Target, transcription antitermination protein NusB from Hyphomonas neptunium: MTQEMPFDVTRARRAGARLAAVQALYEMEQTEKSARATIREFMEDRLGLGPDGTPVEDADPDLFKSIVNSVVEHQAKIDTAILARLAEGWKLTRLDATMRALLRAGAAEFIAHQELSDAIILSEYVSLAHDFFDEGDAKFANAVLQNMGRDLRA

Starting minibinder, 63 residues: HKLTEKEKEFLLKKKFEEIYFLWLEFRPGKKSMSEEEAKKKRDEVRKRVKEIRKEIEEIKNNQ

Co-folded model of the target and the binder:
Amino acid sequence: MTQEMPFDVTRARRAGARLAAVQALYEMEQTEKSARATIREFMEDRLGLGPDGTPVEDADPDLFKSIVNSVVEHQAKIDTAILARLAEGWKLTRLDATMRALLRAGAAEFIAHQELSDAIILSEYVSLAHDFFDEGDAKFANAVLQNMGRDLRA
Amino acid sequence: HKLTEKEKEFLLKKKFEEIYFLWLEFRPGKKSMSEEEAKKKRDEVRKRVKEIRKEIEEIKNNQ
């Protein structure tokens, strides 16, 4: 066991795809651009590129597109699932915009990627939540995602 | 200062790219960073992203 396997390139590419999907969903909401226009911009100018235009670690483009398109395809179901976990009388607009994008992306993966276990999807999005938010908000995201995984995959 | 719609679009695009690349650079795949260094970097990125979000709102609301 002294020989650990190298960092899993496929997992890194999927993590990059999830980061990009959350960002794309945030941008779509802020600009009201279509999913198609936003995906095109990311495919041309973001995925696989650093800020100076040099090649960087790739993101899985199929997973990225699947998440963004699935949010749009299942938006009512996803938003209903999120609302079910908010305090009574709350609207989605009271959530932080990045939190809303993250919860939507996670919900979409629960719907669209039945081949992945609940635990894998939850772990990946909770990891992102800990990057984006303090401990309290990350715990909130964890609770919501856990319940949505149960509800959306029942 | 009043911005045209094309100026708003260009500035917003640059702000969104800045946020994305800040998180991309931070991504915890780099393992040479101590837990304390990672926390400091994360706090710096969160702070800068919060500033950029305020700038985005200012751009969107410019009339």

The site on NusB is mostly helical. Binder helix 1 lays Phe16, Tyr20, Phe21 and Trp23 across a surface that includes target Leu19, Gln23, Tyr26, Phe42, Pro51 and Phe132, while binder Lys13 and Glu17 face an acidic patch around target Asp45. Helix 2 reaches target Gln30, Asp96 and Asp131 with basic side chains. All structures and binding outcomes described here come from computation, and none has been measured. Each candidate is compared with its parent, the best design up to that point.

## Candidate 1

Phe26Leu, in helix 1, outperforms the starting design in silico. Either side chain rests against target Asp131. Binder Arg27 gains a hydrogen bond to the backbone of target Ala12, but both it and binder Arg42 lose their salt bridges to Asp131, so the contacts do not readily explain the gain. This candidate becomes the parent.

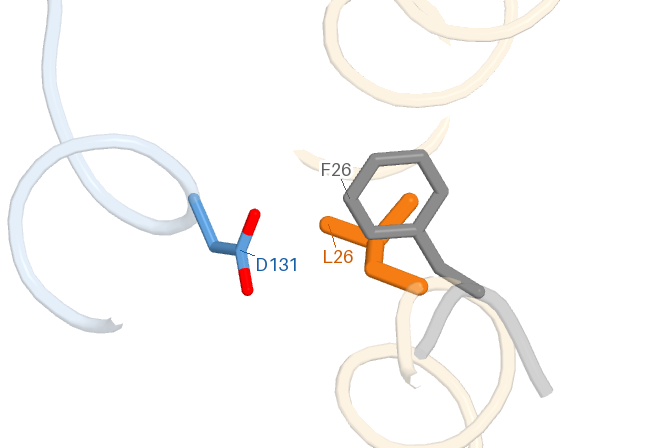
Phe26Leu beside target Asp131, with the old side chain in gray, the new one in orange and the target in blue. Here and below, any dashes link polar atoms that lie close in one sampled model; the description keeps to bonds found in a majority of the models.

## Candidate 2

Ile19Gln scores level with the parent and is not kept. The helix 1 isoleucine only grazes target Gln23 and Tyr26, whereas glutamine lies against both and hydrogen-bonds to Gln23. The backbone of binder Phe16 loses its own bond to Gln23, so one interaction may simply replace another.

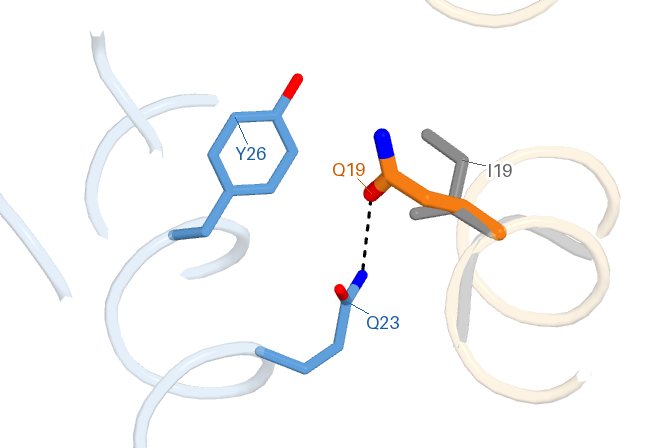
Ile19Gln with target Gln23 and Tyr26.

## Candidate 3

Phe16Trp comes out far behind in the prediction. The phenylalanine sits against target Tyr26, Glu27, Gln30 and Thr31. Tryptophan retains only Tyr26 of these, meets target Gln23, Thr98 and Phe132, and loses the backbone hydrogen bond to Gln23. The larger ring probably cannot fit where phenylalanine does.

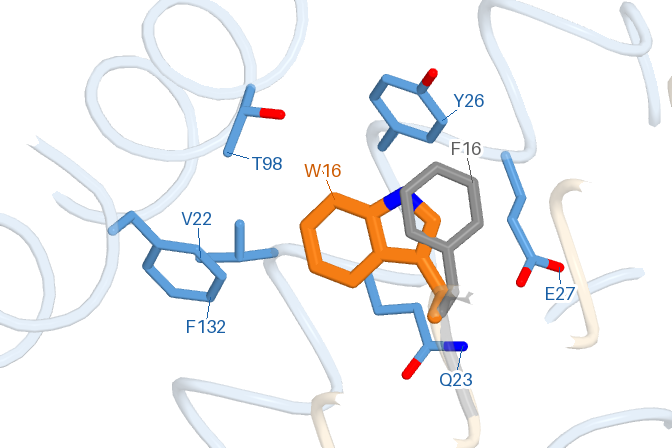
Phe16Trp near target Gln23, Tyr26, Thr98 and Phe132, with the old binder laid onto the new pose.

## Candidate 4

Phe21Gly leaves the prediction essentially unchanged, and the parent stays. The ring covers target loop residues Gly50 and Pro51, while glycine hardly reaches Pro51. The salt bridge from binder Lys13 to target Asp45 also disappears. This loop contact appears dispensable.

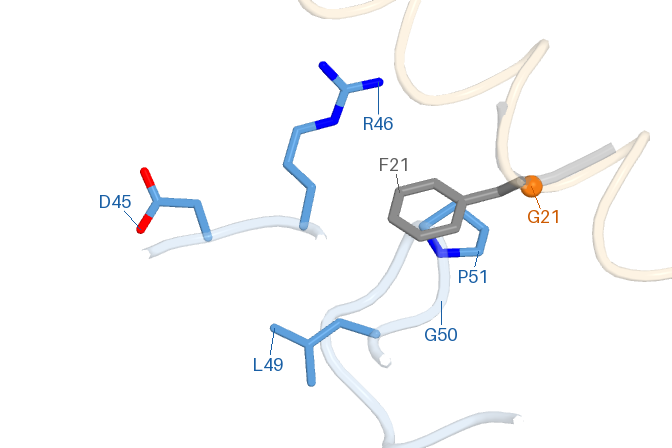
Phe21Gly beside target Leu49, Gly50 and Pro51.

## Candidate 5

Phe16Tyr + Phe21Trp + Leu24Phe + Leu26Ala scores far below the parent. The original helix 1 residues touch the target around Tyr26, Pro51, Leu19 and Asp131, respectively. The candidate cannot be placed reliably, so its contacts are unknown. Enlarging three interface side chains may cause crowding, but no single substitution can be blamed.

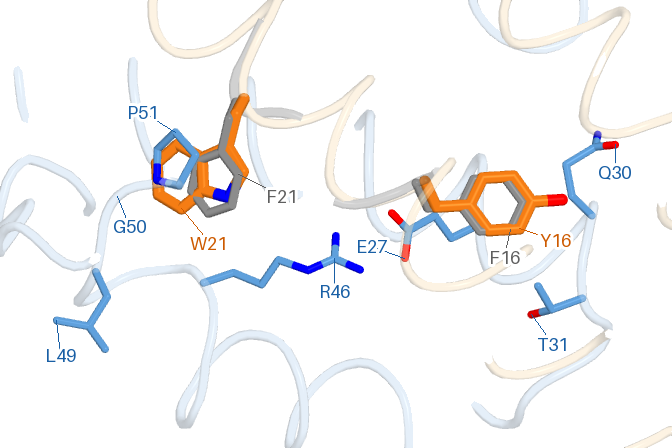
Phe16Tyr and Phe21Trp with target Glu27, Gln30, Thr31, Gly50 and Pro51.

## Candidate 6

Ile19Val + Leu26Val + Pro28Tyr + Arg53Leu underperforms in silico. In helix 2, position 53 trades a salt bridge with target Asp96 for nonpolar contact with target Tyr26. In helix 1, Val19 skims target Gln23, Val26 stays on target Asp131, and Tyr28 just reaches target Glu57. The lost charge pair or the altered backbone at the former proline could matter, but neither is isolated.

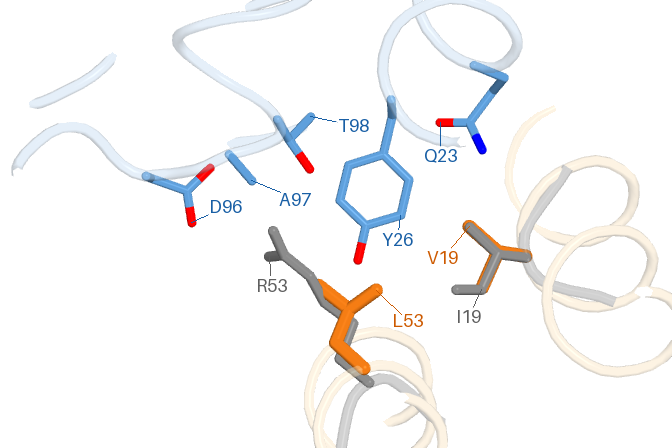
Arg53Leu and Ile19Val with target Gln23, Tyr26, Asp96 and Thr98.

## Candidate 7

Glu17Tyr ties with the parent in the prediction and is not adopted. Tyrosine removes a negative charge near target Glu41 and Asp45 and preserves contact with target Arg46. Relieving that repulsion with a neutral ring is apparently not enough to help.

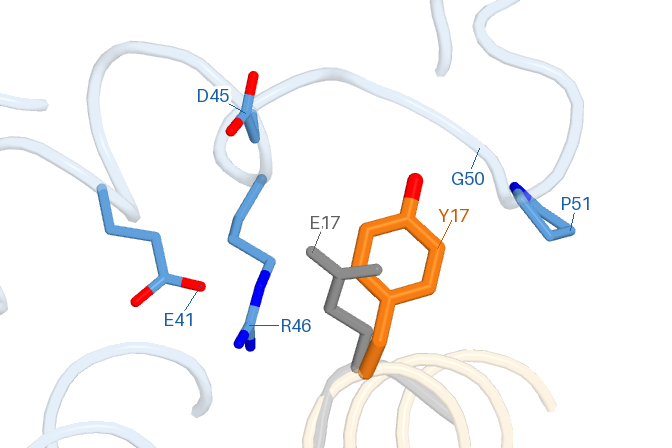
Glu17Tyr among target Glu41, Asp45 and Arg46.

## Candidate 8

Phe16Lys is predicted to destabilize the complex severely, and no dependable binding geometry emerges. A flexible, charged chain presumably cannot replace the flat ring against target Tyr26, Glu27, Gln30 and Thr31. Together with the tryptophan result, this suggests that binder position 16 is selective for both shape and chemistry.

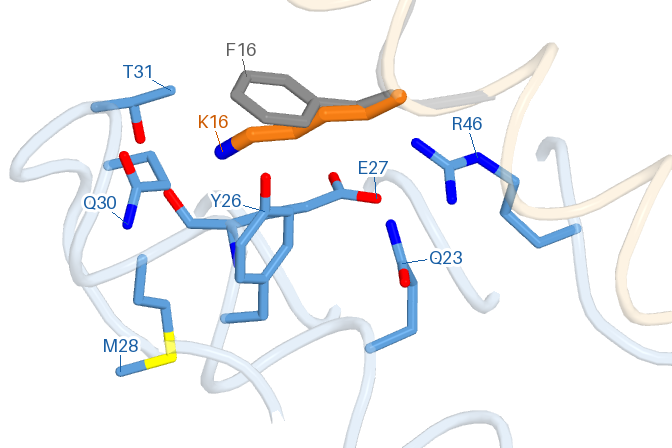
Phe16Lys, laid onto the parent's pose, near target Tyr26, Glu27, Gln30 and Thr31.

## Candidate 9

With Glu57Leu, the computed outcome hardly moves and the parent is retained. This helix 2 glutamate only brushes target Gln30, and leucine makes no lasting contact, as befits a peripheral position.

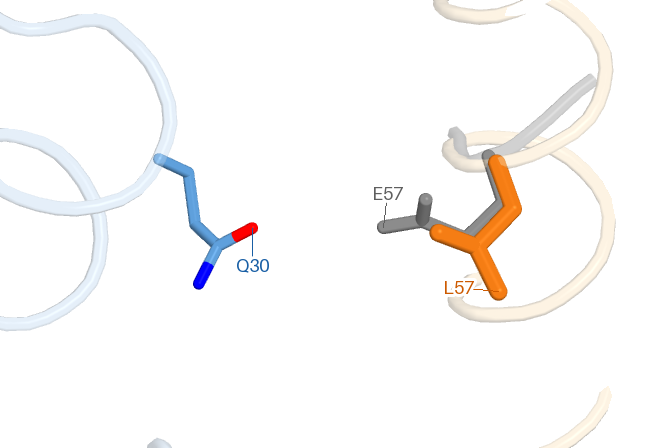
Binder Glu57Leu near target Gln30.

## Candidate 10

Glu17Arg + Arg27His + Arg53Leu + Lys60Thr comes out behind in the prediction. Binder Arg17 adds hydrogen bonds to the target backbone at Asp45 and Pro51. Binder His27 bonds to the backbone of target Ala12 and Gly16 but gives up target Leu19 and Glu57. In helix 2, Leu53 forfeits the salt bridge to target Asp96, and Thr60 releases target Gln30. Arg53Leu is shared with candidate 6, which makes it a suspect without proving it responsible.

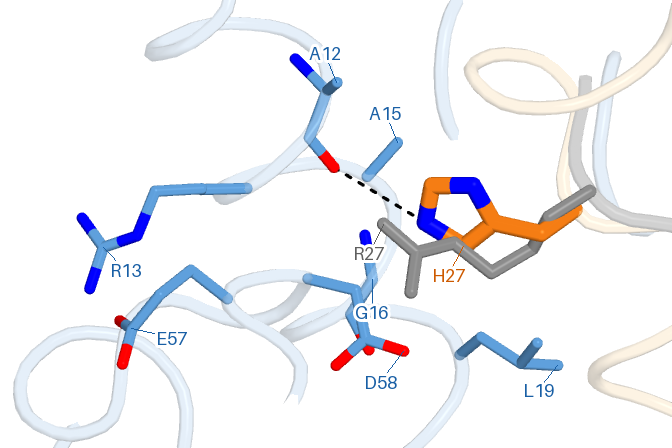
Arg27His with target Ala12, Gly16, Leu19 and Glu57.

## Candidate 11

Ile56Val scores about the same as the parent and is set aside. Both side chains reach from helix 2 to the very edge of target Tyr26, so removing a methyl group probably sacrifices little packing.

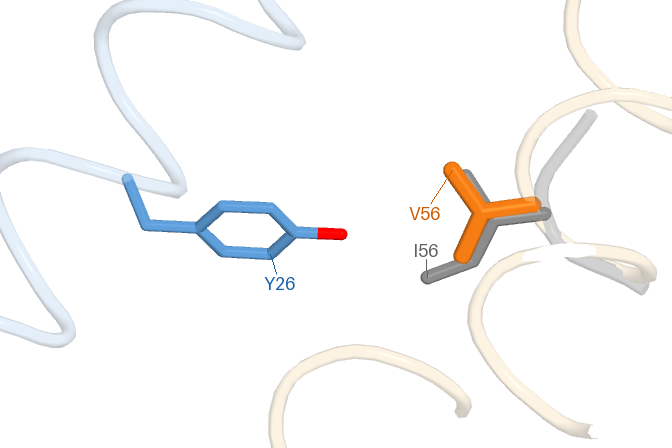
Ile56Val beside target Tyr26.

## Candidate 12

Glu17Trp + Arg27Trp + Gly29Trp + Glu57Leu underperforms by a wide margin in silico. Binder Trp17 lies against target Asp45 and Arg46, and binder Lys13 loses its salt bridge to Asp45. Binder Trp27 contacts target Ala15, Gly16, Leu19 and Leu128 but lacks arginine's hydrogen bond to the Ala12 backbone. The other two new residues find no stable partner. Added bulk seems a poor exchange for polar contacts, though the individual effects are unresolved.

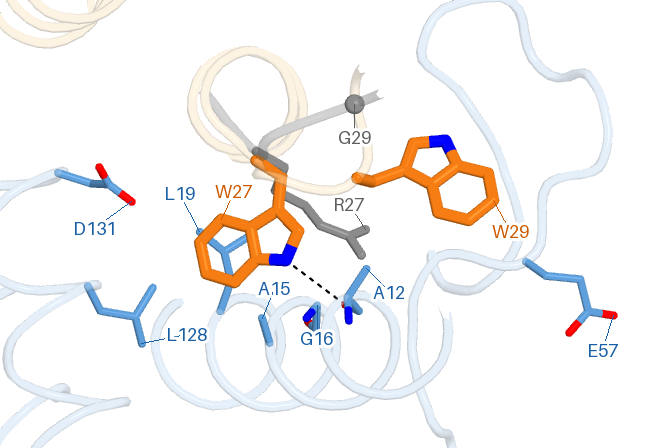
Arg27Trp and Gly29Trp with target Ala12, Ala15, Gly16, Leu19 and Leu128.

## Candidate 13

Tyr20Trp performs on a par with the parent in silico and is not carried forward. The new ring retains target Ala20, Gln23 and Arg46 and exchanges Phe42 for Leu19 and Leu47. Binder position 20 appears to have room for tryptophan without profiting from it.

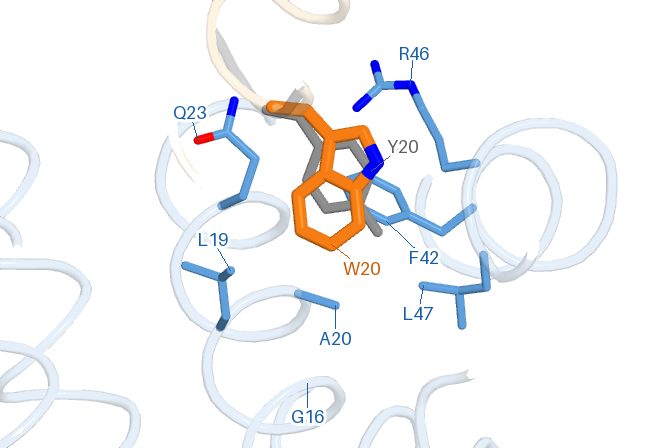
Tyr20Trp among target Leu19, Ala20, Gln23, Phe42, Arg46 and Leu47.

## Candidate 14

Lys13Arg + Glu17Lys + Leu26Phe + Arg53Gln is predicted to stabilize the complex and becomes the parent. Where binder Lys13 pairs only with target Asp45, arginine bridges to Glu41, Glu44 and Asp45, despite the nearby positive charge of target Arg46. Binder Lys17 reverses the charge facing this patch and lies along target Asp45 and Arg46.

Binder Gln53 gives up the salt bridge to target Asp96 for a hydrogen bond to Thr98 and contact with Tyr26. The restored Phe26 only grazes target Asp131, and binder Tyr20 gains a hydrogen bond to target Asp58. Better charge matching is a plausible explanation, but the credit belongs to the set.

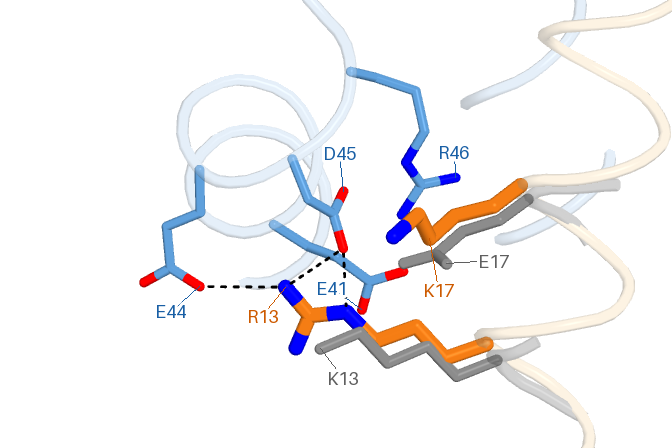
Lys13Arg and Glu17Lys with target Glu41, Glu44, Asp45 and Arg46.

## Candidate 15

Lys17Trp scores below the new parent. Tryptophan still contacts target Asp45 and Arg46, but binder Arg13 loses its salt bridge to target Glu44, and binder Tyr20 its hydrogen bond to target Asp58. The cost may reflect the missing positive charge, disturbance of these neighbours, or both.

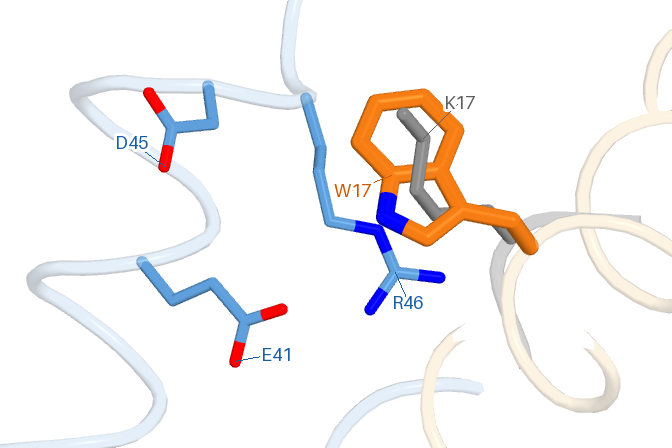
Lys17Trp beside target Glu41, Asp45 and Arg46.

## Candidate 16

Glu9Ser + Arg13Ala + Lys30Ile + Arg42Met falls far behind in the prediction. Each substitution removes salt bridging: position 9 with target Lys33, position 13 with the acidic patch, and positions 30 and 42 with target Asp131. The binder also shifts on the target, suggesting that these charge pairs collectively hold it in register.

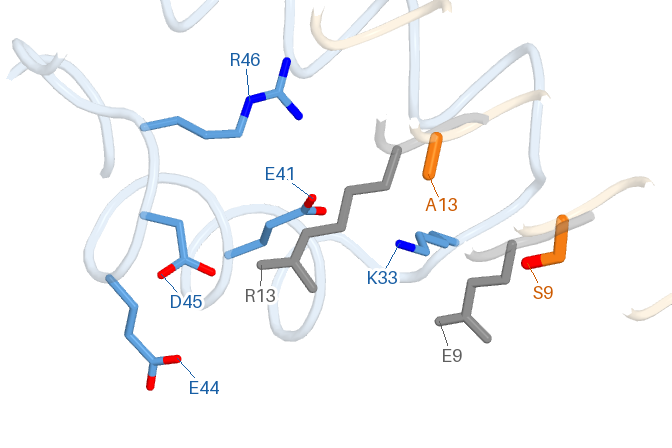
Arg13Ala and Glu9Ser with target Lys33, Glu41, Glu44 and Asp45.

## Candidate 17

Lys60Thr makes no appreciable difference in silico, so the parent stands. The helix 2 lysine hydrogen-bonds to the backbone and side chain of target Gln30, which threonine scarcely reaches. Binder Ile56 gains contact with Gln30, and the lost bonds seem to be worth little.

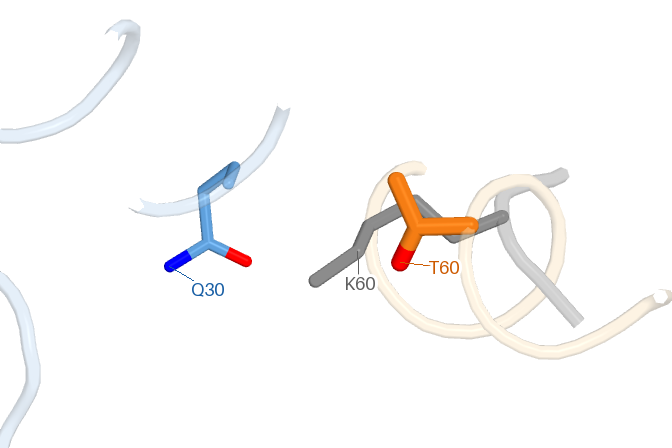
Lys60Thr near target Gln30.

## Candidate 18

Lys60Ile comes out even with the parent in the prediction and is not kept. Isoleucine rests on target Gln30 without hydrogen bonding, again suggesting that those bonds are optional. Binder Arg13 loses its salt bridge to target Glu41 at no evident cost.

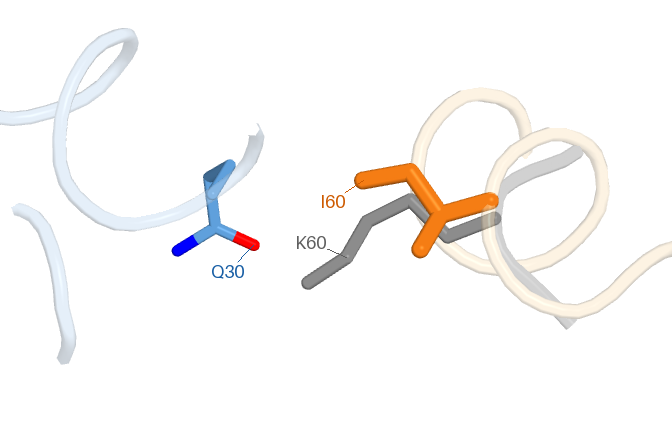
Lys60Ile beside target Gln30.

## Candidate 19

Phe21Tyr scores alongside the parent and does not replace it. Tyrosine stays on the target loop and adds hydrogen bonds to the backbone of Leu49 and Gly50. Meanwhile, binder Arg13 loses target Glu44 and binder Lys17 loses target Asp45. The changes may cancel, or, as the glycine result suggests, position 21 may matter little.

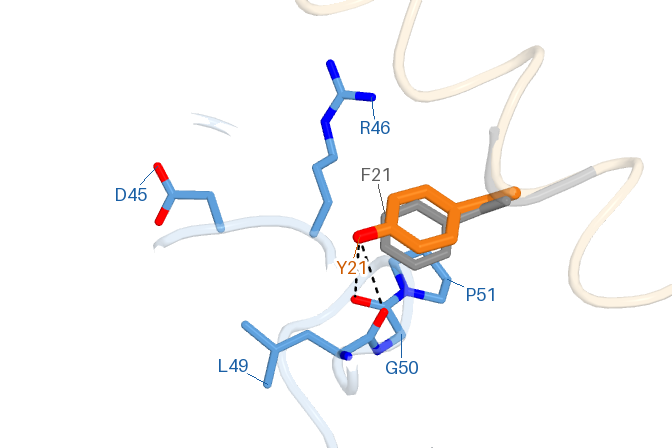
Phe21Tyr with target Arg46, Leu49, Gly50 and Pro51.

## Final design

The best design is candidate 14: HKLTEKEKEFLLRKKFKEIYFLWLEFRPGKKSMSEEEAKKKRDEVRKRVKEIQKEIEEIKNNQ

It scores far above the starting design, and its interface is predicted with confidence. Because position 26 has reverted to phenylalanine, the net change is Lys13Arg + Glu17Lys + Arg53Gln.

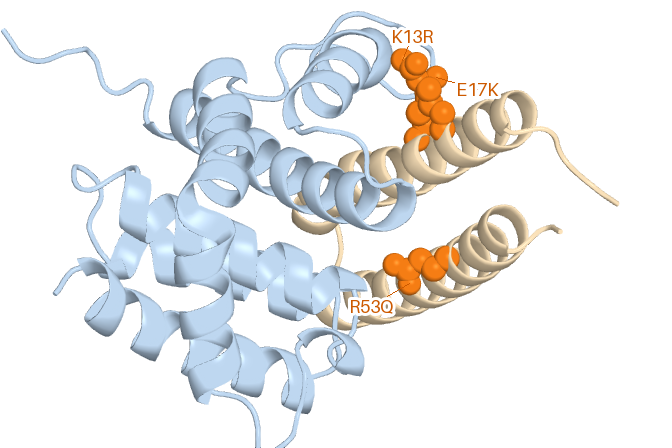
The whole final complex, with NusB in pale blue, the binder in pale orange and the side chains that differ from the start as orange spheres.

## What NusB wants from a binder

The predictions favor an aromatic face on helix 1, flanked by charges that complement the target. The clearest preference is phenylalanine at binder position 16, against target Tyr26, Glu27, Gln30 and Thr31. Position 20 accepts tyrosine or tryptophan. Binder Trp23 covers target Leu19 and Phe132, and binder Arg46 bonds to the target backbone at His130, Asp131 and Phe133, although neither is tested by substitution.

Around this core, the favored design presents Arg13 and Lys17 to the acidic patch of target Glu41, Glu44 and Asp45. Binder Arg27, Lys30 and Arg42 surround target Asp131, and binder Glu9 pairs with target Lys33. Position 53 carries a polar glutamine that reaches target Thr98, while leucine there appears only in candidates that score lower. Apart from Lys17, these preferences rest on combined substitutions.

Binder positions 19, 21, 56, 57 and 60 tolerate the single substitutions tried, and an extra hydrogen bond at 19 or 21 brings no computed gain. The predictions argue against tryptophan or lysine at position 16, tryptophan in place of Lys17, adding several bulky aromatics at once, and stripping away the flanking salt bridges together.